# A nanobody against a bacterial DM2 domain-containing protein

The target, a bacterial DM2 domain-containing protein: MATKKKTAGRKKSAKKTAKRPAARKKAAKKATKKSSGKKRAPNPAFMRPLQPSAKLAAVIGNSPMPRTQVISKLWAYIKRNGLQDAKNRRAINADEKLRPLFNNRSQVTMFDLAKIANQNLS

The starting nanobody, numbered sequentially: QVQLVESGGGLVQAGDSLRVSCAGSGFTFSRLILGWFRQAPGKEREFVASIDSRGSTDYADSVRGRFTISRDNAESMMYLQMNSLKPEDTAVYYCAALDSWRDSSGNHVMEVYWGQGTQVTVSS

Predicted starting complex, target first:
């Protein structure tokens, strides 16, 4: 049963005064999750490899890749560089590499990433 | 079959209210981050509102205070209540959904889906 999880923190940065929330959800949870019937393959229409433009390639590389991978790599870059706005989690602030890709805008939404990907893939 | 279908657009007069709806199918709707965008003729599609899986909302400044986004996960519906409509709100309104999960190999996957749009026209 090493499938523990996380260990969870014990939550709550409580200082040791609170104890124990849940100590029991272990193996059944895994089986239950599986039997919930979810199979999460990406939509096939998003899996065709496409060629990034020069602007996009500067951020995610020049290899042809599926649209789903493009969005995931853009998001990974954004998270790694701390570009998600702290007060509006759905806004992304451009750094020097993103600015050309964002058509010189200093901020876009996370939904705009799909539009930007479409404009920069062929 | 994963689809978003907008409805409820139409022609109204300035000052009127209108509610547009987005029906989702083929999704686990409660996990999605949902949004509304609009595109006026000759302009780029612009952000209007969004609502995440925990119900946290955000609005473009041009609609804040007049528009309200909401979701009904049980019915797989998202709504945009548009009050105090102005001619500059005239546009095709699109719903969008962002679905994100980890696949069986542990990779983070993000998919964004768009509806086909519903026309809202506000006459002065």
């Amino acid at each position: 049963m090493a499938t523990k999880k996380k260990t969870a923190g014990r939550k709550k940065s409580a200082k040791k005064t609170a104890k124990r929330p849940a100590a029991r959800k272990k193996a059944a949870k895994k089986a239950t999750k599986k039997s919930s019937g979810k199979k999460r393959a990406p939509n096939p229409a998003f899996m065709r490899p496409l060629q990034p433009s020069a602007k996009l390639a500067a951020v995610i590389g020049n290899s042809p890749m599926p649209r789903t991978q493009v969005i995931s790599k853009l998001w990974a870059y954004i998270k790694r560089n701390g570009l998600q706005d702290a007060k509006n989690r759905r806004a992304i602030n451009a750094d020097e590499k993103l600015r050309p890709l964002f058509n010189n805008r200093s901020q876009v939404t996370m939904f705009d990433l799909a539009k930007i990907a479409n404009q920069n893939l062929s | 079959q994963v689809q978003l279908v907008e409805s409820g657009g139409g022609l109204v007069q300035a000052g009127d209210s209108l509610r547009v709806s987005c029906a989702g199918s083929g999704f686990t709707f409660s996990r999605l981050i949902l949004g509304w965008f609009r595109q006026a003729p000759g302009k780029e599609r612009e952000f209007v509102a969004s609502i995440d899986s925990r119900g946290s909302t955000d609005y473009a400044d041009s609609v804040r205070g007049r528009f309200t986004i909401s979701r009904d996960n049980a019915e797989s519906m998202m709504y945009l209540q548009m009050n105090s409509l102005k001619p500059e709100d005239t546009a095709v309104y699109y719903c969008a959904a962002l679905d994100s999960w980890r696949d069986s190999s542990g990779n983070h996957v993000m998919e964004v889906y768009w509806g086909q749009g519903t026309q809202v026209t506000v006459s002065s």

All structures and outcomes here come from computation, so a verdict reflects a predicted interface and never a measured affinity.

## CDR1 and the CDR3 loop

Round 1 changed the binder's leucine 34 and aspartate 99 to threonines, and the calculation disfavored the pair. Leu34 had only grazed target Phe111, while Asp99 had formed a salt bridge with target Arg40. The variant could not be placed reliably, leaving the cause open.

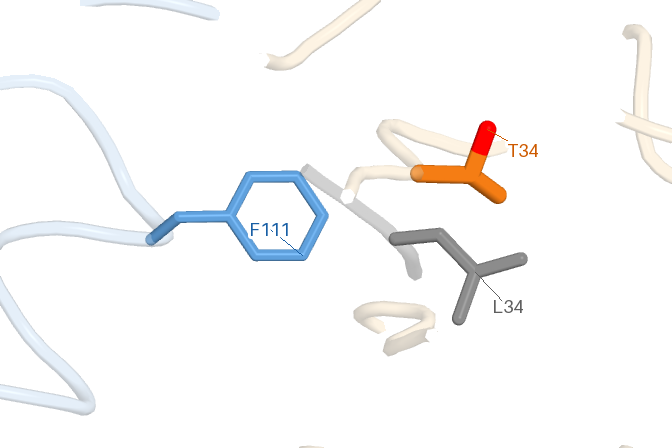
Leucine 34 to threonine near target Phe111, with old side chains gray, new ones orange and target residues blue. Each close-up shows one of several predicted models, with close polar atoms joined by dashes; the text follows the consensus of the predictions, so the two can differ.

Serine 100 to aspartate and valine 112 to alanine, in round 2, were predicted to boost binding. Asp100 came within reach of target Met110, and Ala112 brushed target Phe111 and Ala114, where valine had rested against Ala114. The binder moved, bringing its framework Trp114 onto Phe111, perhaps because alanine left room. This variant became the parent.

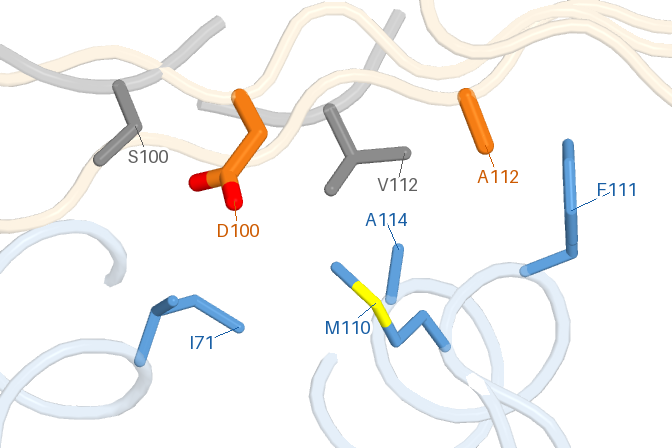
Valine 112 to alanine and serine 100 to aspartate, with target Met110, Phe111 and Ala114.

Round 3, aspartate 103 to serine with glycine 106 to leucine, was disfavored. Asp103 had lain against target Pro42, and Gly106 just reached target Ser72. Losing a flexible glycine may have strained the loop, but no dependable model emerged.

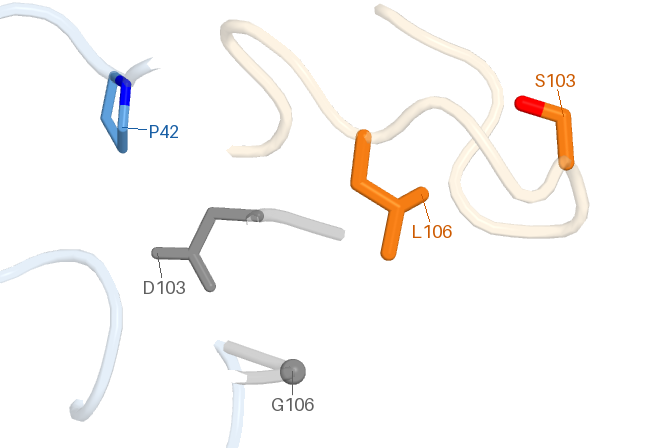
Glycine 106 to leucine and aspartate 103 to serine, overlaid on the parent's pose near target Pro42.

In round 4, threonine 57 to serine and valine 109 to isoleucine left predicted binding essentially unchanged. Position 57 lost a marginal contact with target Arg90, and isoleucine met target Phe46 and Thr68 just as valine had. The parent was kept.

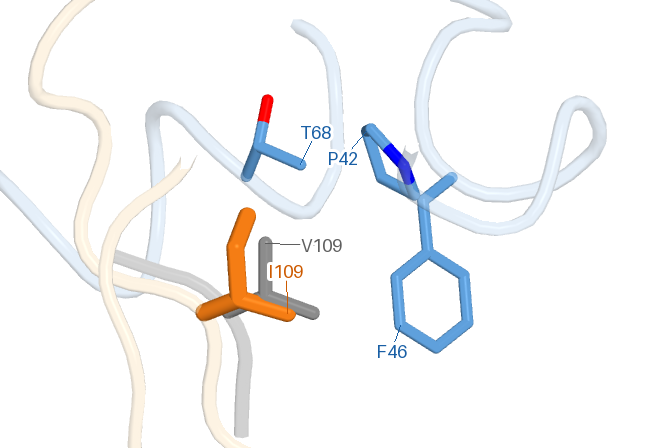
Valine 109 to isoleucine beside target Pro42, Phe46 and Thr68.

## CDR3 against the target's helices

The calculation favored round 5, aspartate 58 to valine with methionine 110 to leucine, and both mutations were carried forward. Val58 still touched target Asn88 but gave up the hydrogen bond. The binder's methionine had contacted target Ile71, Trp75, Met110 and Leu113; leucine kept Ile71 and Leu113, added Ala114 and made a backbone hydrogen bond to Arg67. A shorter, branched side chain may seat better in this hydrophobic patch, though neither mutation was tested alone.

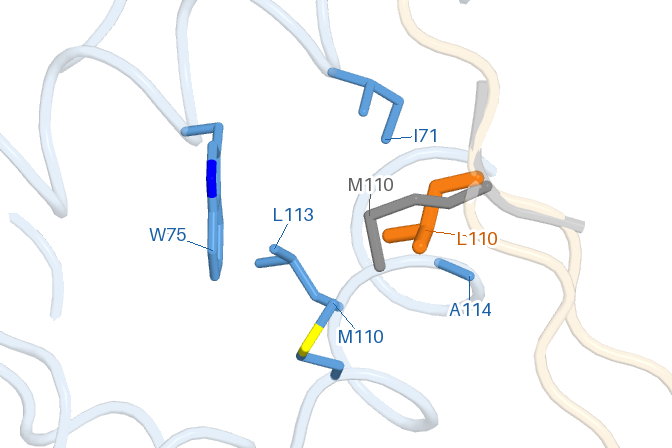
Methionine 110 to leucine among target Ile71, Trp75, Met110, Leu113 and Ala114.

Round 6 combined leucine 98 to phenylalanine, valine 109 to proline and glutamate 111 to valine, and predicted binding fell sharply. Leu98 had fitted against target Met110 and Phe111, Val109 against Pro42 and Phe46, and Glu111 had paired with target Arg40. With no credible complex, crowding, a constrained backbone and the lost charge all remained possible causes.

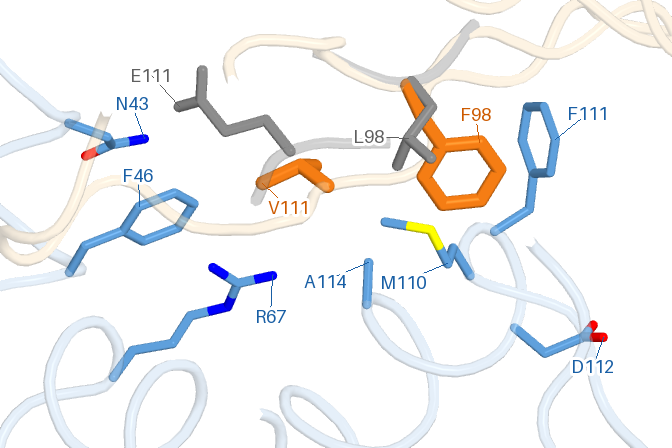
Leucine 98 to phenylalanine and glutamate 111 to valine, overlaid on the parent's pose near target Phe46, Met110 and Phe111.

Leucine 32 to phenylalanine and histidine 108 to tyrosine were favored in round 7, giving a new parent. Position 32 had no lasting contact before or after. Histidine had lain against target Ile71, Ser72 and Trp75, whereas tyrosine made a backbone hydrogen bond to Trp75 and leaned on target Trp75 and Met110, surfaces suited to a larger ring. As the binder resettled, its Leu110 reached target Met110 and its Ser50 lost a hydrogen bond to Arg90.

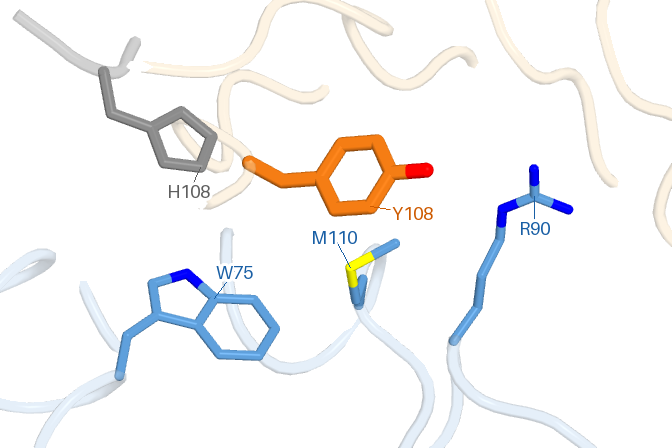
Histidine 108 to tyrosine with target Trp75, Arg90 and Met110, the old binder overlaid on the new pose.

## Around target Arg40

Round 8, aspartate 99 to serine with glutamate 111 to threonine, was strongly disfavored. Both acids had formed salt bridges with target Arg40, and Glu111 had also touched target Phe46. Neither replacement held a contact, and the binder changed position.

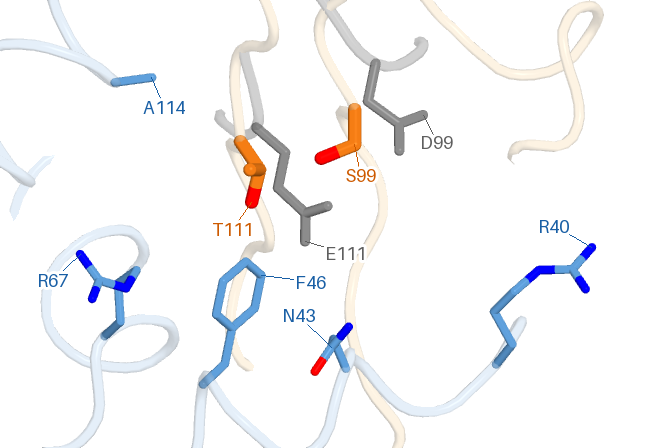
Glutamate 111 to threonine and aspartate 99 to serine near target Arg40 and Phe46.

Round 9 repeated aspartate 99 to serine alongside tryptophan 101 to arginine and glycine 106 to asparagine, and was predicted to boost binding. It became the parent. None of the new residues engaged the target consistently: the Asp99 salt bridge went, as did Trp101's packing against target Lys39 and Arg40, and the binder's Glu111 left Phe46 as the complex rearranged. These contacts do not explain the gain. Still, Asp99 was dispensable here, casting suspicion on the Glu111 mutation in round 8.

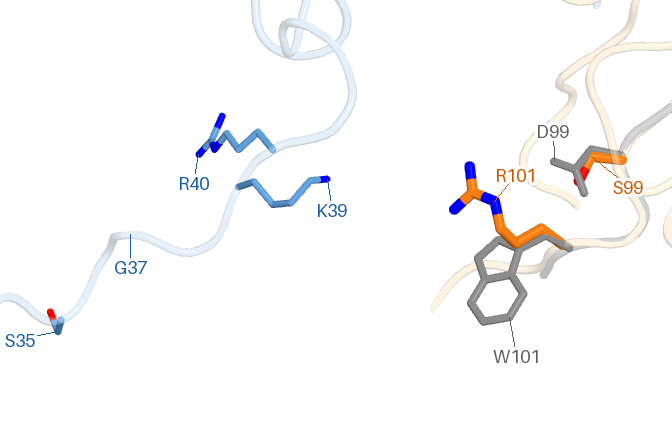
Tryptophan 101 to arginine and aspartate 99 to serine near target Lys39 and Arg40.

## Target Trp75, Arg90 and Phe111

Asparagine 107 to glycine, tyrosine 108 to histidine and leucine 110 to methionine greatly diminished predicted binding in round 10. Asn107 had touched target Trp75 and hydrogen-bonded to Lys79; glycine only skimmed Thr68. The two reversions kept much of their packing but lost the backbone hydrogen bonds to target Trp75 and Arg67, suggesting a less securely seated loop.

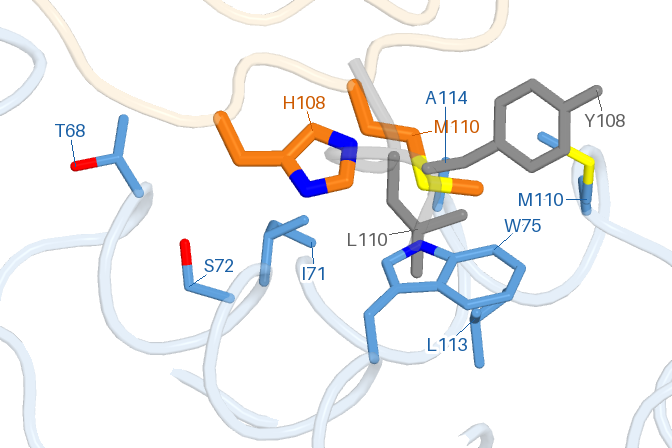
Leucine 110 to methionine and tyrosine 108 to histidine, with target Ile71, Trp75, Met110 and Leu113.

The calculation disfavored round 11, leucine 34 to isoleucine with aspartate 52 to tyrosine. Position 34 still only grazed target Phe111. Tyr52 lay against target Arg90 but could not replace the salt bridge, a plausible cost. In the altered complex, the binder's Tyr108 gained a hydrogen bond to Arg90, while its Ile33, Phe47 and Leu110 lost packing.

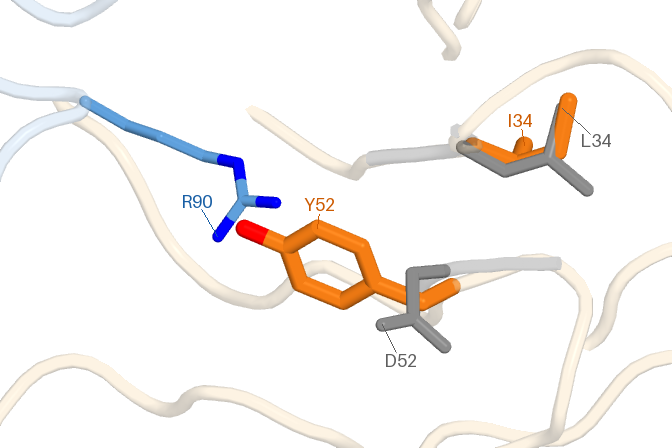
Aspartate 52 to tyrosine and leucine 34 to isoleucine with target Arg90, the old binder overlaid on the new pose.

Round 12 brought glycine 35 to serine, alanine 96 to threonine and tyrosine 108 to tryptophan, with a steep drop in predicted binding. Gly35 and Ala96 had bordered target Phe111, and Tyr108 had engaged target Trp75 and Met110. All three grew, so crowding was conceivable, but the placement was too uncertain to tell.

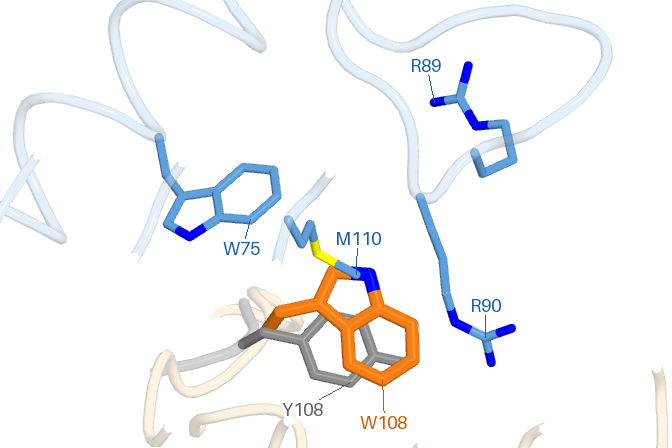
Tyrosine 108 to tryptophan, overlaid on the parent's pose near target Trp75, Arg90 and Met110.

Valine 109 to glycine with leucine 110 to phenylalanine, round 13, was heavily disfavored. Position 109 had only marginal contacts either way. Phe110 abandoned leucine's hydrophobic patch and backbone hydrogen bond for target Phe46 and Thr68, as though the ring did not fit. The displaced binder also lost Asn107's contacts, and a new salt bridge from its Glu44 to target Arg105 did not compensate.

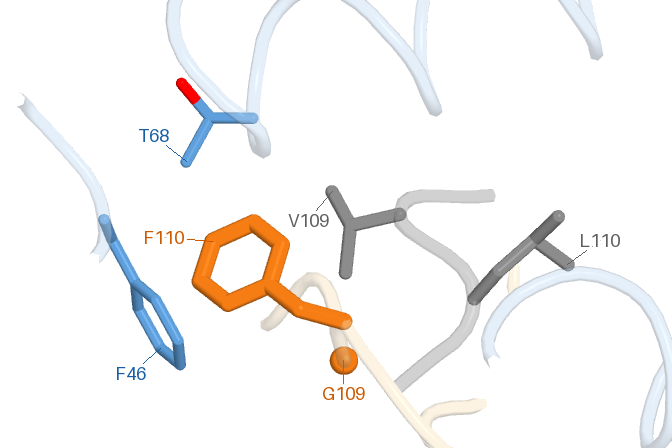
Leucine 110 to phenylalanine and valine 109 to glycine with target Phe46 and Thr68, the old binder overlaid on the new pose.

Round 14 reverted phenylalanine 32 to leucine, tyrosine 108 to histidine and leucine 110 to methionine, and was predicted to diminish binding severely. Position 32 stayed out of contact. His108 hydrogen-bonded to target Trp75 but missed target Met110, while the methionine kept only target Ile71 and Met110. The binder moved and its Asn107 disengaged. As in round 10, losing Tyr108 and Leu110 together appeared costly.

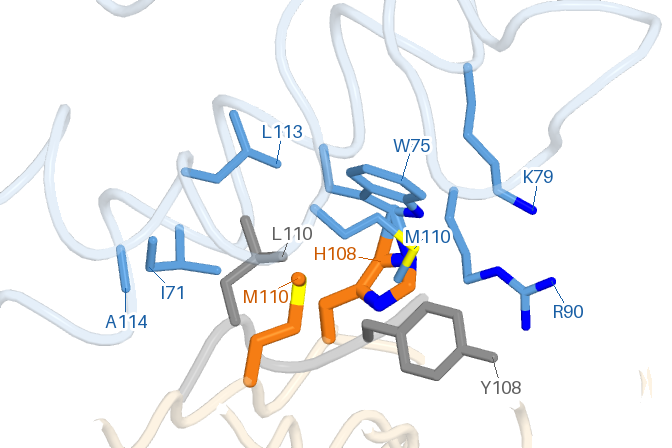
Leucine 110 to methionine and tyrosine 108 to histidine, with target Ile71, Trp75, Lys79 and Met110.

In round 15, tyrosine 108 to lysine and valine 109 to threonine were strongly disfavored. Both kept their predecessors' contacts, Lys108 with target Trp75 and Met110, and Thr109 faintly with Arg67 and Ile71. The binder's Trp114 left target Lys115, but the contacts hardly explain so large a fall. Another positive charge may be unwelcome on this basic surface.

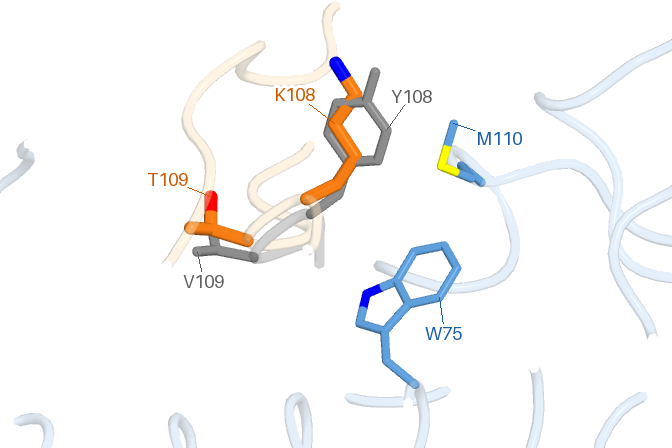
Tyrosine 108 to lysine and valine 109 to threonine with target Trp75 and Met110, the old binder overlaid on the new pose.

Isoleucine 33 to proline, glycine 35 to aspartate and tyrosine 108 to phenylalanine sharply diminished predicted binding in round 16. Ile33 had spanned target Arg90 and Phe111, Gly35 had bordered Phe111, and Tyr108 had met Trp75. A proline in a strand or a buried charge could be disruptive, but no trustworthy complex emerged, and Phe108 could not be judged separately.

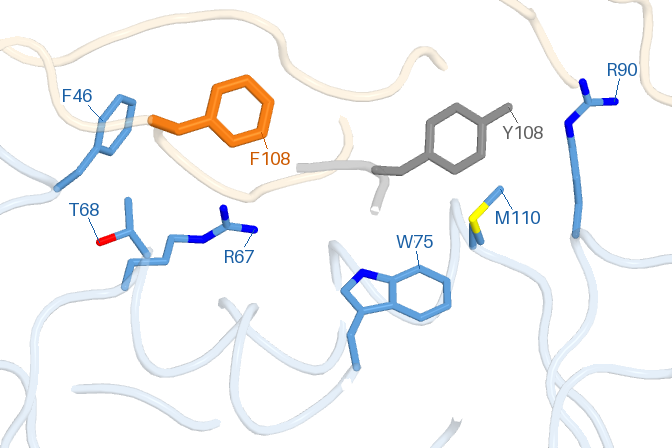
Tyrosine 108 to phenylalanine, overlaid on the parent's pose near target Trp75, Arg90 and Met110.

Round 17, glycine 35 to serine with asparagine 107 to tyrosine, was disfavored by a wide margin. Ser35 pressed closer to target Phe111, and Tyr107 lay against target Trp75 and Lys79 without asparagine's hydrogen bond. Either that lost bond or crowding at Phe111 could be responsible.

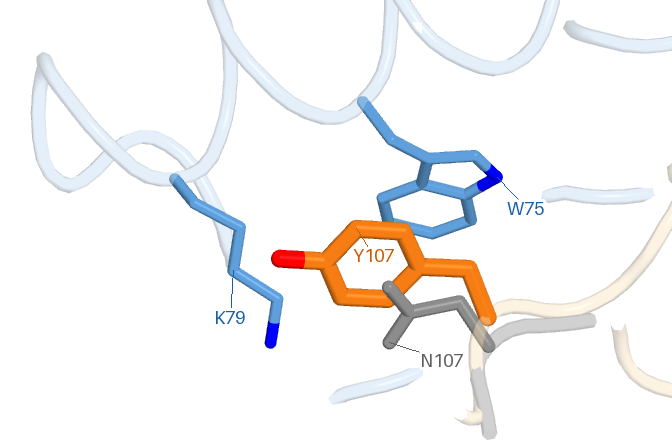
Asparagine 107 to tyrosine beside target Trp75 and Lys79, overlaid with the old binder on the new pose.

## The whole interface

The best design came from round 9 and included the mutations of rounds 2, 5 and 7. The calculation strongly favored it over the start and modelled its interface confidently.

Its sequence: QVQLVESGGGLVQAGDSLRVSCAGSGFTFSRFILGWFRQAPGKEREFVASIDSRGSTVYADSVRGRFTISRDNAESMMYLQMNSLKPEDTAVYYCAALSDRRDSSNNYVLEAYWGQGTQVTVSS

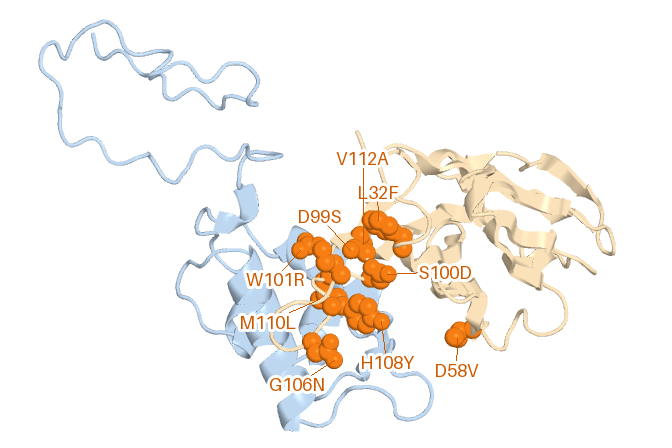
The final complex, with the target pale blue, the binder pale orange and side chains differing from the start as orange spheres.

The predictions favored a binder covering two hydrophobic features. Target Phe111 was surrounded by the binder's Ile33, Phe37, Ala96, Leu98 and Trp114, with a small glycine at 35. The helical patch of target Ile71, Trp75, Met110, Leu113 and Ala114 suited leucine at binder position 110 and tyrosine at 108, both also making backbone hydrogen bonds. At the edges, the preferred designs kept Asp52 paired with target Arg90 and Asn107 hydrogen-bonded to target Lys79.

Since mutations always came in groups, the cautions are inferences. The predictions argued against enlarging binder positions 35, 96 or 98, putting an aromatic at 110 or lysine at 108, and replacing Asp52, Asn107 or Glu111, although Glu111 had no steady contact in the final model.